# A Minibinder Against a DjlA N-Terminal Domain-Containing Protein

A phenylalanine on one target helix sat in the middle of this site, touched by both helices of the 70-residue starting minibinder. The target was a co-chaperone DjlA N-terminal domain-containing protein from Flavobacteriia. All complexes were modeled and all binding outcomes predicted from them, not measured.

Target sequence: MKNNDWTREEFLAYVLLYAAHCDYFEDSAELNFILSKVDDKTFHRIHTEVVVDAEDQKLDKIQQYVSENNLSQSEKEAIIRDIKNVFFADGTVDIFEKNLFAVLKKIIG

Starting binder: SKALIKRLKFEYERKRHRFIMTGIVIRNLEPFNPGGDEAVLRNIRKLYRGMKKLRAEINILAAILAELLN

The two are predicted to dock like this:
């Protein structure tokens, strides 16, 4: 599948589902948050894509979208806030999550 | 029992996933640090220690699962 053909909404879904999957499983609160941001058809299509993509390919796909699309500063800030909500909803964060979030902030922002 | 085996398989796969993800995070932190910033190096060292611990735990879980499935 061509990752360069994502819409803005599909990109957001991919990034948020990537963040939700970092612990190998997704809780329902994280999935409900993502569904509040993207429509149902986009969510399910992109969820399948995230699940089937090779793990080492996922960050490269995110980076490629950002490099090939001109996200506004406002869009970048909103995406980063949404990622933060997925990672840090319970207020507890380990060294892995801190550094993955830092990587995503660098890629996007 | 069947429930124990399912639980241990889940923990095994969860730890393998985190091990892979941590390696990916390290690879993506290194390009941020061409000048050898000490804060980034400290974080990378912490992540490598985490991977070492995960490998040990993965090996223990694999051994337990091998006994239970035998």
């Amino acid at each position: 599948m061509k990752n360069n053909d994502w819409t803005r909404e599909e990109f957001l879904a991919y990034v948020l589902l990537y963040a939700a999957h970092c612990d190998y499983f997704e809780d329902s609160a994280e999935l409900n948050f993502i569904l509040s941001k993207v429509d149902d058809k986009t969510f399910h299509r992109i969820h399948t894509e995230v699940v089937v993509d090779a793990e080492d390919q996922k960050l490269d796909k995110i980076q490629q979208y950002v490099s090939e699309n001109n996200l506004s500063q406002s869009e970048k800030e909103a995406i980063i806030r949404d990622i933060k909500n997925v990672f840090f909803a319970d207020g507890t964060v380990d060294i892995f999550e801190k550094n993955l979030f830092a990587v995503l902030k660098k890629i996007i922002g | 029992s069947k429930a124990l085996i399912k639980r241990l398989k889940f923990e095994y796969e969860r730890k393998r996933h985190r091990f892979i993800m941590t390696g990916i995070v390290i690879r993506n932190l290194e390009p941020f640090n061409p000048g050898g910033d000490e804060a980034v190096l400290r974080n990378i060292r912490k992540l490598y220690r985490g991977m070492k611990k995960l490998r040990a735990e993965i090996n223990i879980l694999a051994a337990i699962l091998a006994e239970l499935l035998n």

That phenylalanine, target F96, lay between a loop bearing Y24 and F25 and a helical surface running from N99 to I107. Each variant was made from, and compared with, the working design, meaning the best binder so far.

## The center and the aromatic loop

The first variant changed M to F at position 21 and T to I at position 22 in binder helix 1. The methionine had rested against target Y18, C22, E55 and F96, while the threonine grazed F96. Predicted binding deteriorated sharply. No reliable complex emerged, perhaps because a rigid ring could not fit where methionine had, though neither replacement was tested alone.

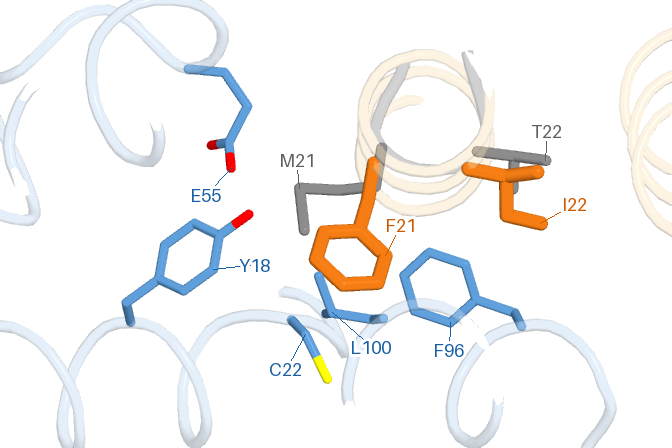
M to F at 21 and T to I at 22, overlaid on the earlier pose, with old side chains gray, new ones orange, and target Y18, C22, E55, F96 and L100 blue. Only one of the repeated predictions is pictured each time, with dashes for its possible hydrogen bonds; the discussion ignores those that don't recur across predictions.

Next came H to N at position 17 and L to P at position 29. The histidine had hydrogen-bonded to the backbone of target H21 and C22, and the leucine had touched target N99 and V103. The prediction was far worse, with no dependable pose. Asparagine may have been too short for those bonds, or proline may have disrupted helix 1.

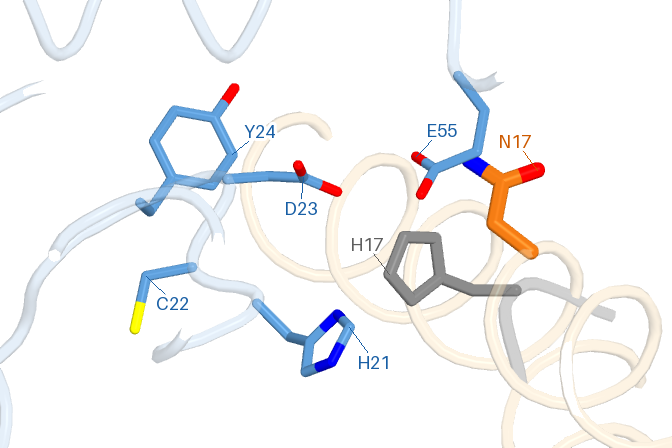
H to N at 17, with target H21, C22, D23, Y24 and E55.

E to M at position 13 was paired with N to D at position 43, in helix 2. The glutamate had leaned on target Y24, and the asparagine had hydrogen-bonded to target N99. This variant performed better in the model and became the working design. Binder M13 stayed on Y24, while D43 kept the hydrogen bond, touched target I95 and formed a salt bridge with target K98. The charge pair plausibly helped, but methionine may also have suited the aromatic ring.

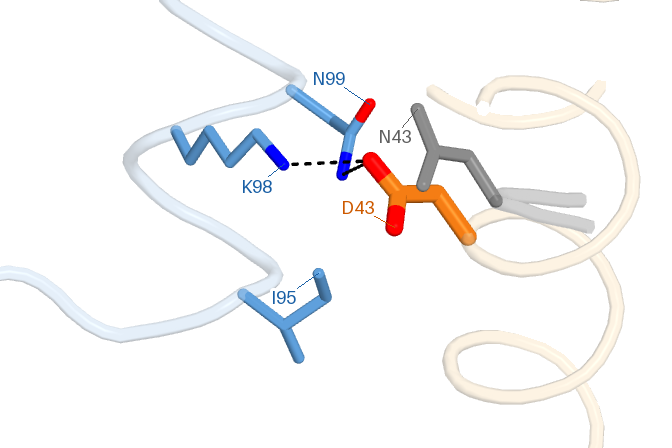
N to D at 43, with target I95, K98 and N99.

## The acidic edge

Binder I20 lay against target E55. Introducing I to R at position 20 left predicted affinity about the same, and the replacement was not kept. Arginine touched E55 without forming a salt bridge, which may explain why the opposite charge added little.

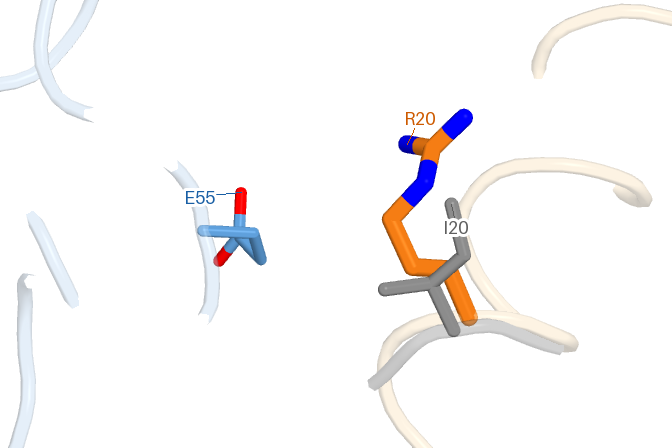
I to R at 20, with target E55.

Another variant combined T to M at position 22, which had brushed target F96, with I to H at position 24, which had covered target E55 and D56. It was predicted to be strongly affinity-lowering. Methionine settled on F96 and histidine retained both acidic neighbors, so the contacts did not explain the drop.

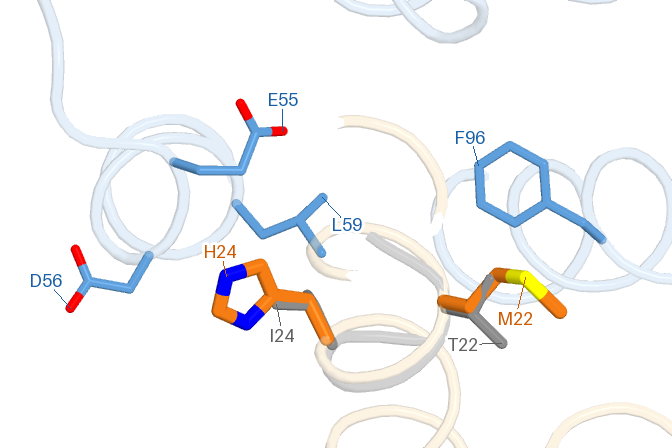
I to H at 24 and T to M at 22, with target E55, D56, L59 and F96.

## The helical face and its flanks

L to Y at position 29 replaced the leucine lying on target N99 and V103. The computed outcome was a loss. Tyrosine kept both contacts, reached target A102 and hydrogen-bonded to N99. The bulky ring may have fitted awkwardly despite touching more of the target.

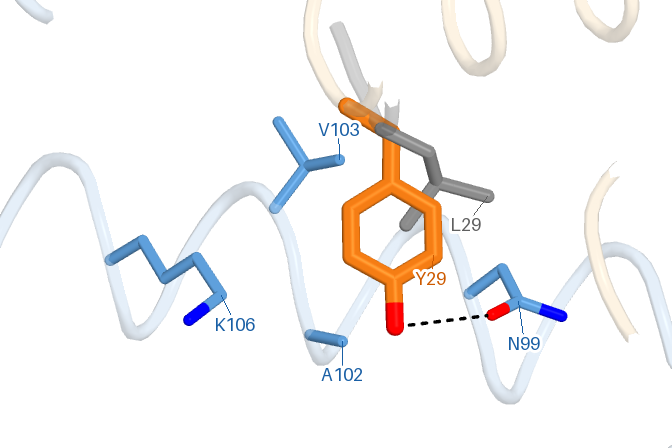
L to Y at 29, with target N99, A102, V103 and K106.

N to H at position 28 came with L to F at position 29. Both old residues had touched target V103, and the leucine also N99. Modeled binding deteriorated. Histidine added target L59, but phenylalanine lost V103, again suggesting a poor fit for a ring at 29 without isolating it.

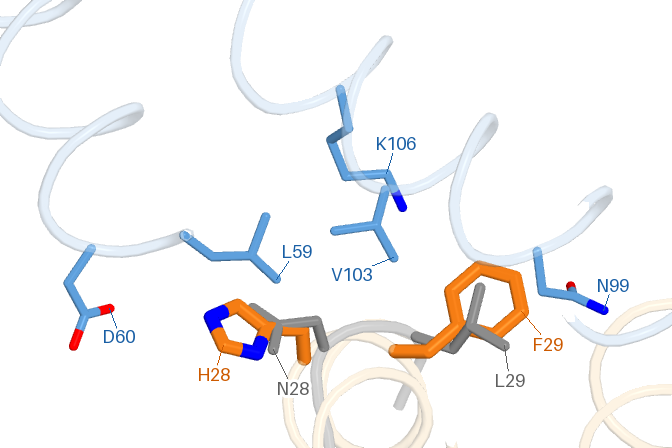
N to H at 28 and L to F at 29, with target L59, D60, N99, V103 and K106.

F to Q at position 32 and L to S at position 47 altered both binder helices. The phenylalanine had met target V103 and K106, and the leucine target I95, F96 and N99. The prediction came out far worse, without a credible complex. Two polar replacements probably removed too much hydrophobic packing.

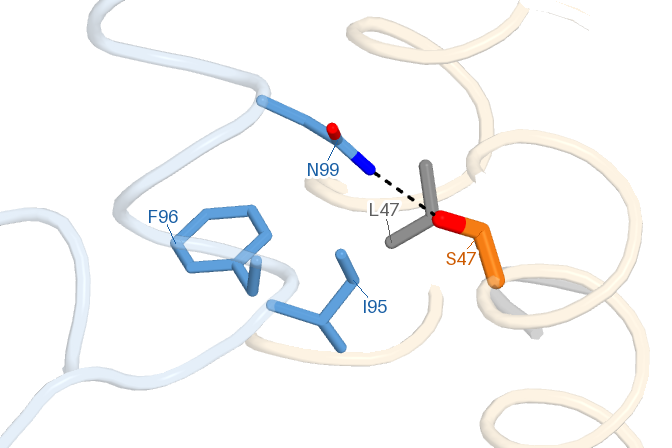
L to S at 47, with target I95, F96 and N99.

R to T at position 18 accompanied D to N at position 43. The arginine had paired with target D94 and lain on F96, while the aspartate had paired with target K98. The variant performed far worse in the model and could not be placed reliably. Both salt-bridging charges were gone. Because the starting binder had docked with N43, losing the arginine seemed the likelier cause.

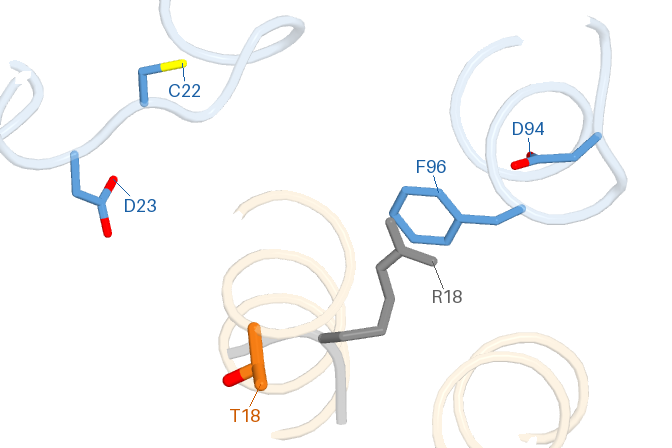
R to T at 18, with target C22, D23, D94 and F96.

Binder R42, in helix 2, had no lasting target contact. Introducing R to K at position 42 preserved predicted affinity, and the working design stayed unchanged. Lysine also made no steady contact and carried the same charge, so the target presumably met much the same surface.

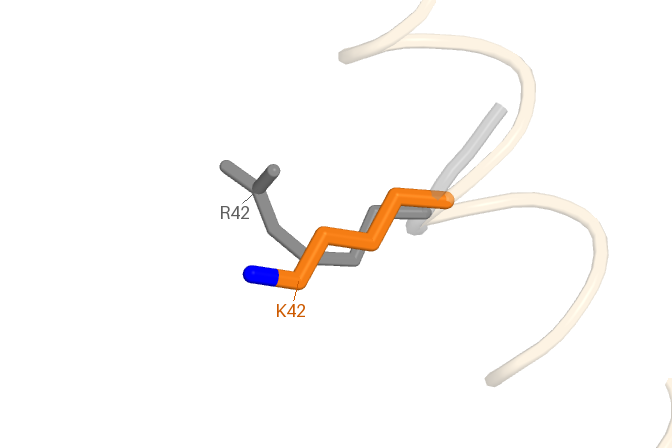
R to K at 42, with no target residue near enough to draw.

R to D at position 14 was combined with V to E at position 25. The arginine had lain along target Y24, and the valine among target F96, N99 and L100. The pair was predicted to be severely affinity-lowering, and no trustworthy pose remained. Burying a carboxylate in the valine's largely nonpolar niche was probably costly, although the change at 14 could have contributed.

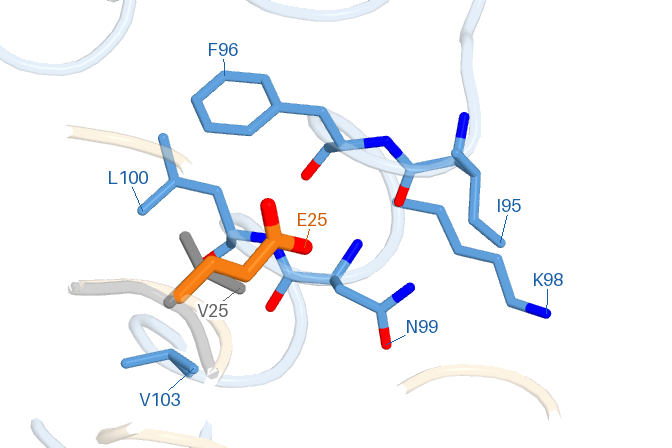
V to E at 25, overlaid on the earlier pose, with target I95, F96, K98, N99, L100 and V103.

## The surface between target L59 and I107

N to W at position 28 replaced a residue that had touched only target V103. The predicted outcome was a gain, and the replacement joined the working design. Tryptophan reached target L59, D60, Q63, V103 and I107. Its broad ring apparently covered surface between target helices that asparagine could not span.

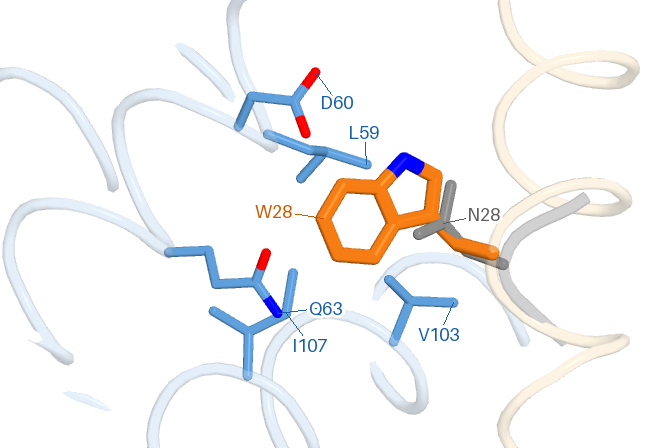
N to W at 28, with target L59, D60, Q63, V103 and I107.

I to L at position 24, beside target E55 and D56, was tried with L to F at position 29, beside target N99 and V103. Computed binding deteriorated greatly. Both new residues kept those partners, leaving the result unexplained by contacts, although each position had figured in earlier losses.

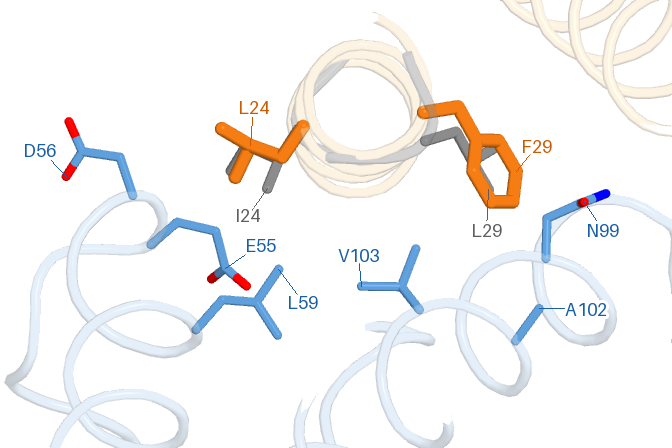
I to L at 24 and L to F at 29, with target E55, D56, L59, N99, A102 and V103.

L to R at position 29 came with P to K at position 31. The leucine had covered target N99 and V103, while the proline had no steady partner. The prediction was better, and both replacements were carried forward. Arginine kept the leucine's contacts, added target A102 and hydrogen-bonded to N99, while lysine only grazed target Q63. Tyrosine at 29 had made the same contacts and lost ground, so arginine's flexibility or charge, or removing a helical proline, may have made the difference.

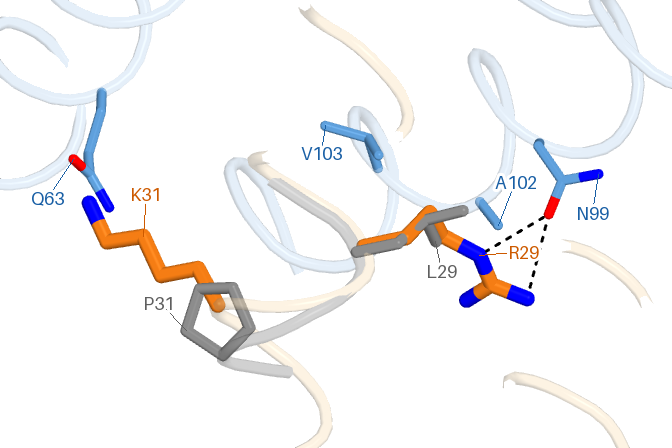
L to R at 29 and P to K at 31, with target Q63, N99, A102 and V103.

## Along the binder's helices

M to Y at position 13 and M to P at position 21 replaced one methionine on target Y24 and another amid target Y18, C22, E55 and F96. The variant performed far worse in the model, yielding no convincing complex. Proline probably distorted helix 1 and removed central packing, while the tyrosine's effect remained unknown.

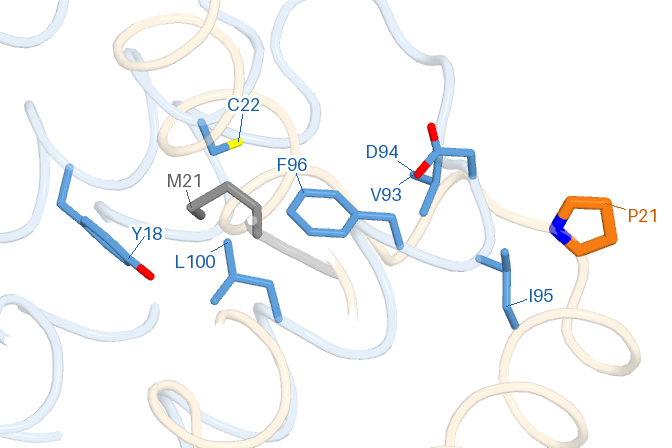
M to P at 21, overlaid on the earlier pose, with target residues including Y18, C22 and F96.

Binder R27 only skimmed target D56. Introducing R to P at position 27 lowered predicted affinity steeply. Proline made no lasting contact, binder M21 lost target C22, and binder D43 lost target N99. Such distant changes suggested that proline, which lacks a backbone amide hydrogen, had disturbed the helix and shifted the interface.

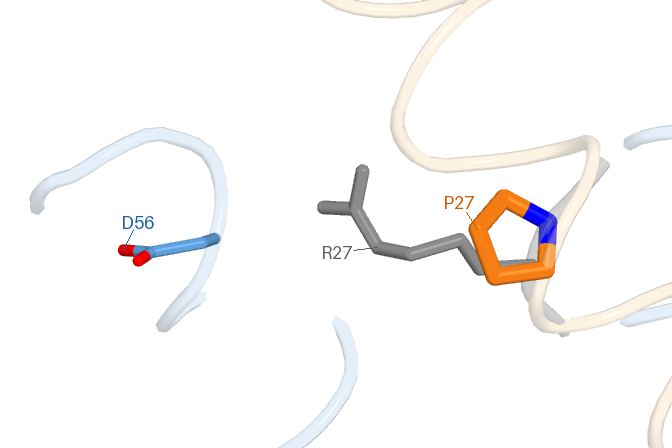
R to P at 27, with target D56.

R to G at position 29 was paired with F to A at position 32. The arginine had engaged target N99, A102 and V103, and the phenylalanine target K106 and I107. The variant was predicted to be affinity-lowering. Glycine scarcely reached V103 and alanine kept only K106, so reduced packing was a likely cause.

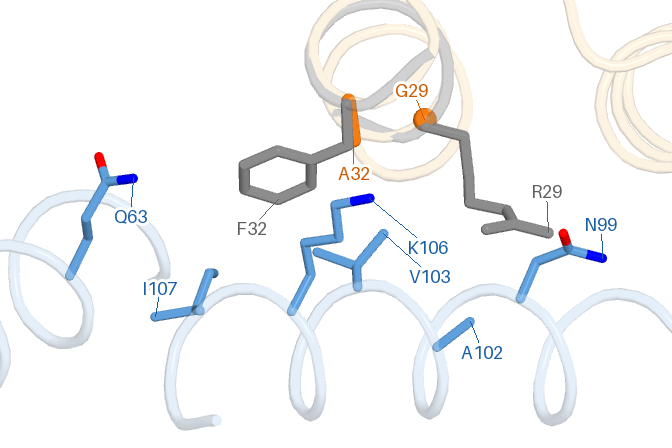
F to A at 32 and R to G at 29, with target Q63, N99, A102, V103, K106 and I107.

W to F at position 28 exchanged the ring spanning target L59, D60, Q63, V103 and I107. The computed outcome was a wash, and tryptophan stayed. Phenylalanine retained L59, V103 and I107, suggesting that these hydrophobic partners mattered most.

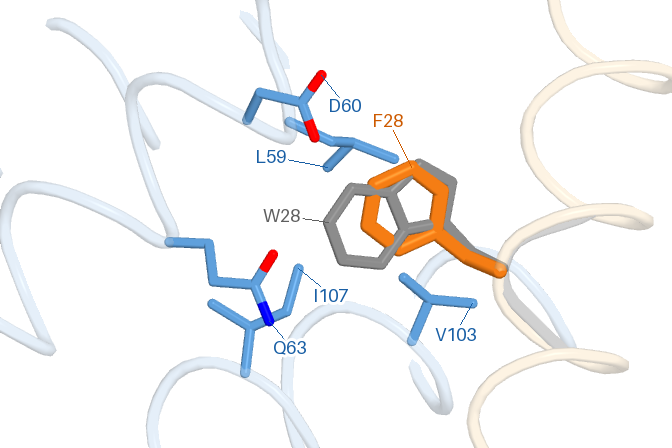
W to F at 28, with target L59, D60, Q63, V103 and I107.

K to M at position 46 changed a helix 2 residue resting on target I95. Predicted binding held steady, and lysine was retained. Methionine made the same contact, which probably depended on the side chain's nonpolar length more than its charge.

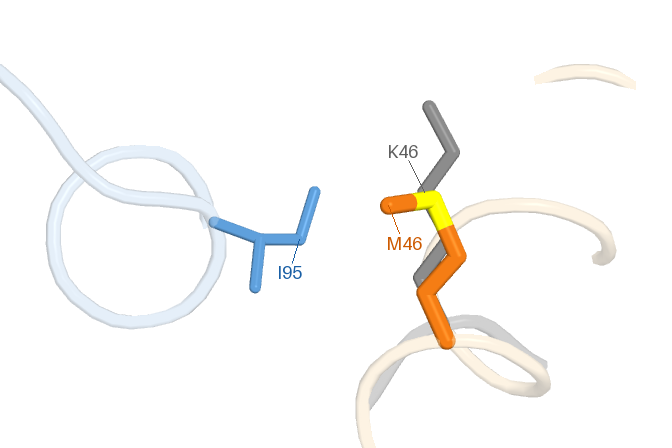
K to M at 46, with target I95.

## The whole interface

The best design carried M13, W28, R29, K31 and D43. It was predicted to bind far better than the starting binder, and its interface was modeled with confidence.

Final binder: SKALIKRLKFEYMRKRHRFIMTGIVIRWREKFNPGGDEAVLRDIRKLYRGMKKLRAEINILAAILAELLN

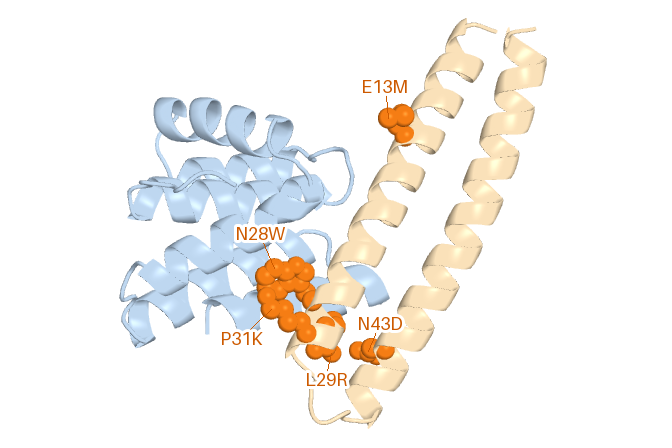
The final complex, with the target pale blue, the binder pale orange and side chains that differ from the start as orange spheres.

The predictions favored an unbroken helix 1 with hydrophobic binder residues M21 and V25 around target F96, supported by I24, F32 and, from helix 2, L47. They also favored keeping binder H17 on the target backbone, R18 beside target D94, and an acid at 43 beside target K98. Binder F10, M13 and R14 covered target Y24. Much of this evidence came from paired replacements, so individual contributions remained uncertain.

The clearest single preference was for a large aromatic residue at binder position 28, spanning target L59, V103 and I107. Arginine at 29 was favored together with lysine at 31, while positions 20, 42 and 46 tolerated the replacements tried. The predictions argued against new prolines in helix 1, aromatic rings at 29, an acid at 25, and small or polar residues in place of binder F32 and L47.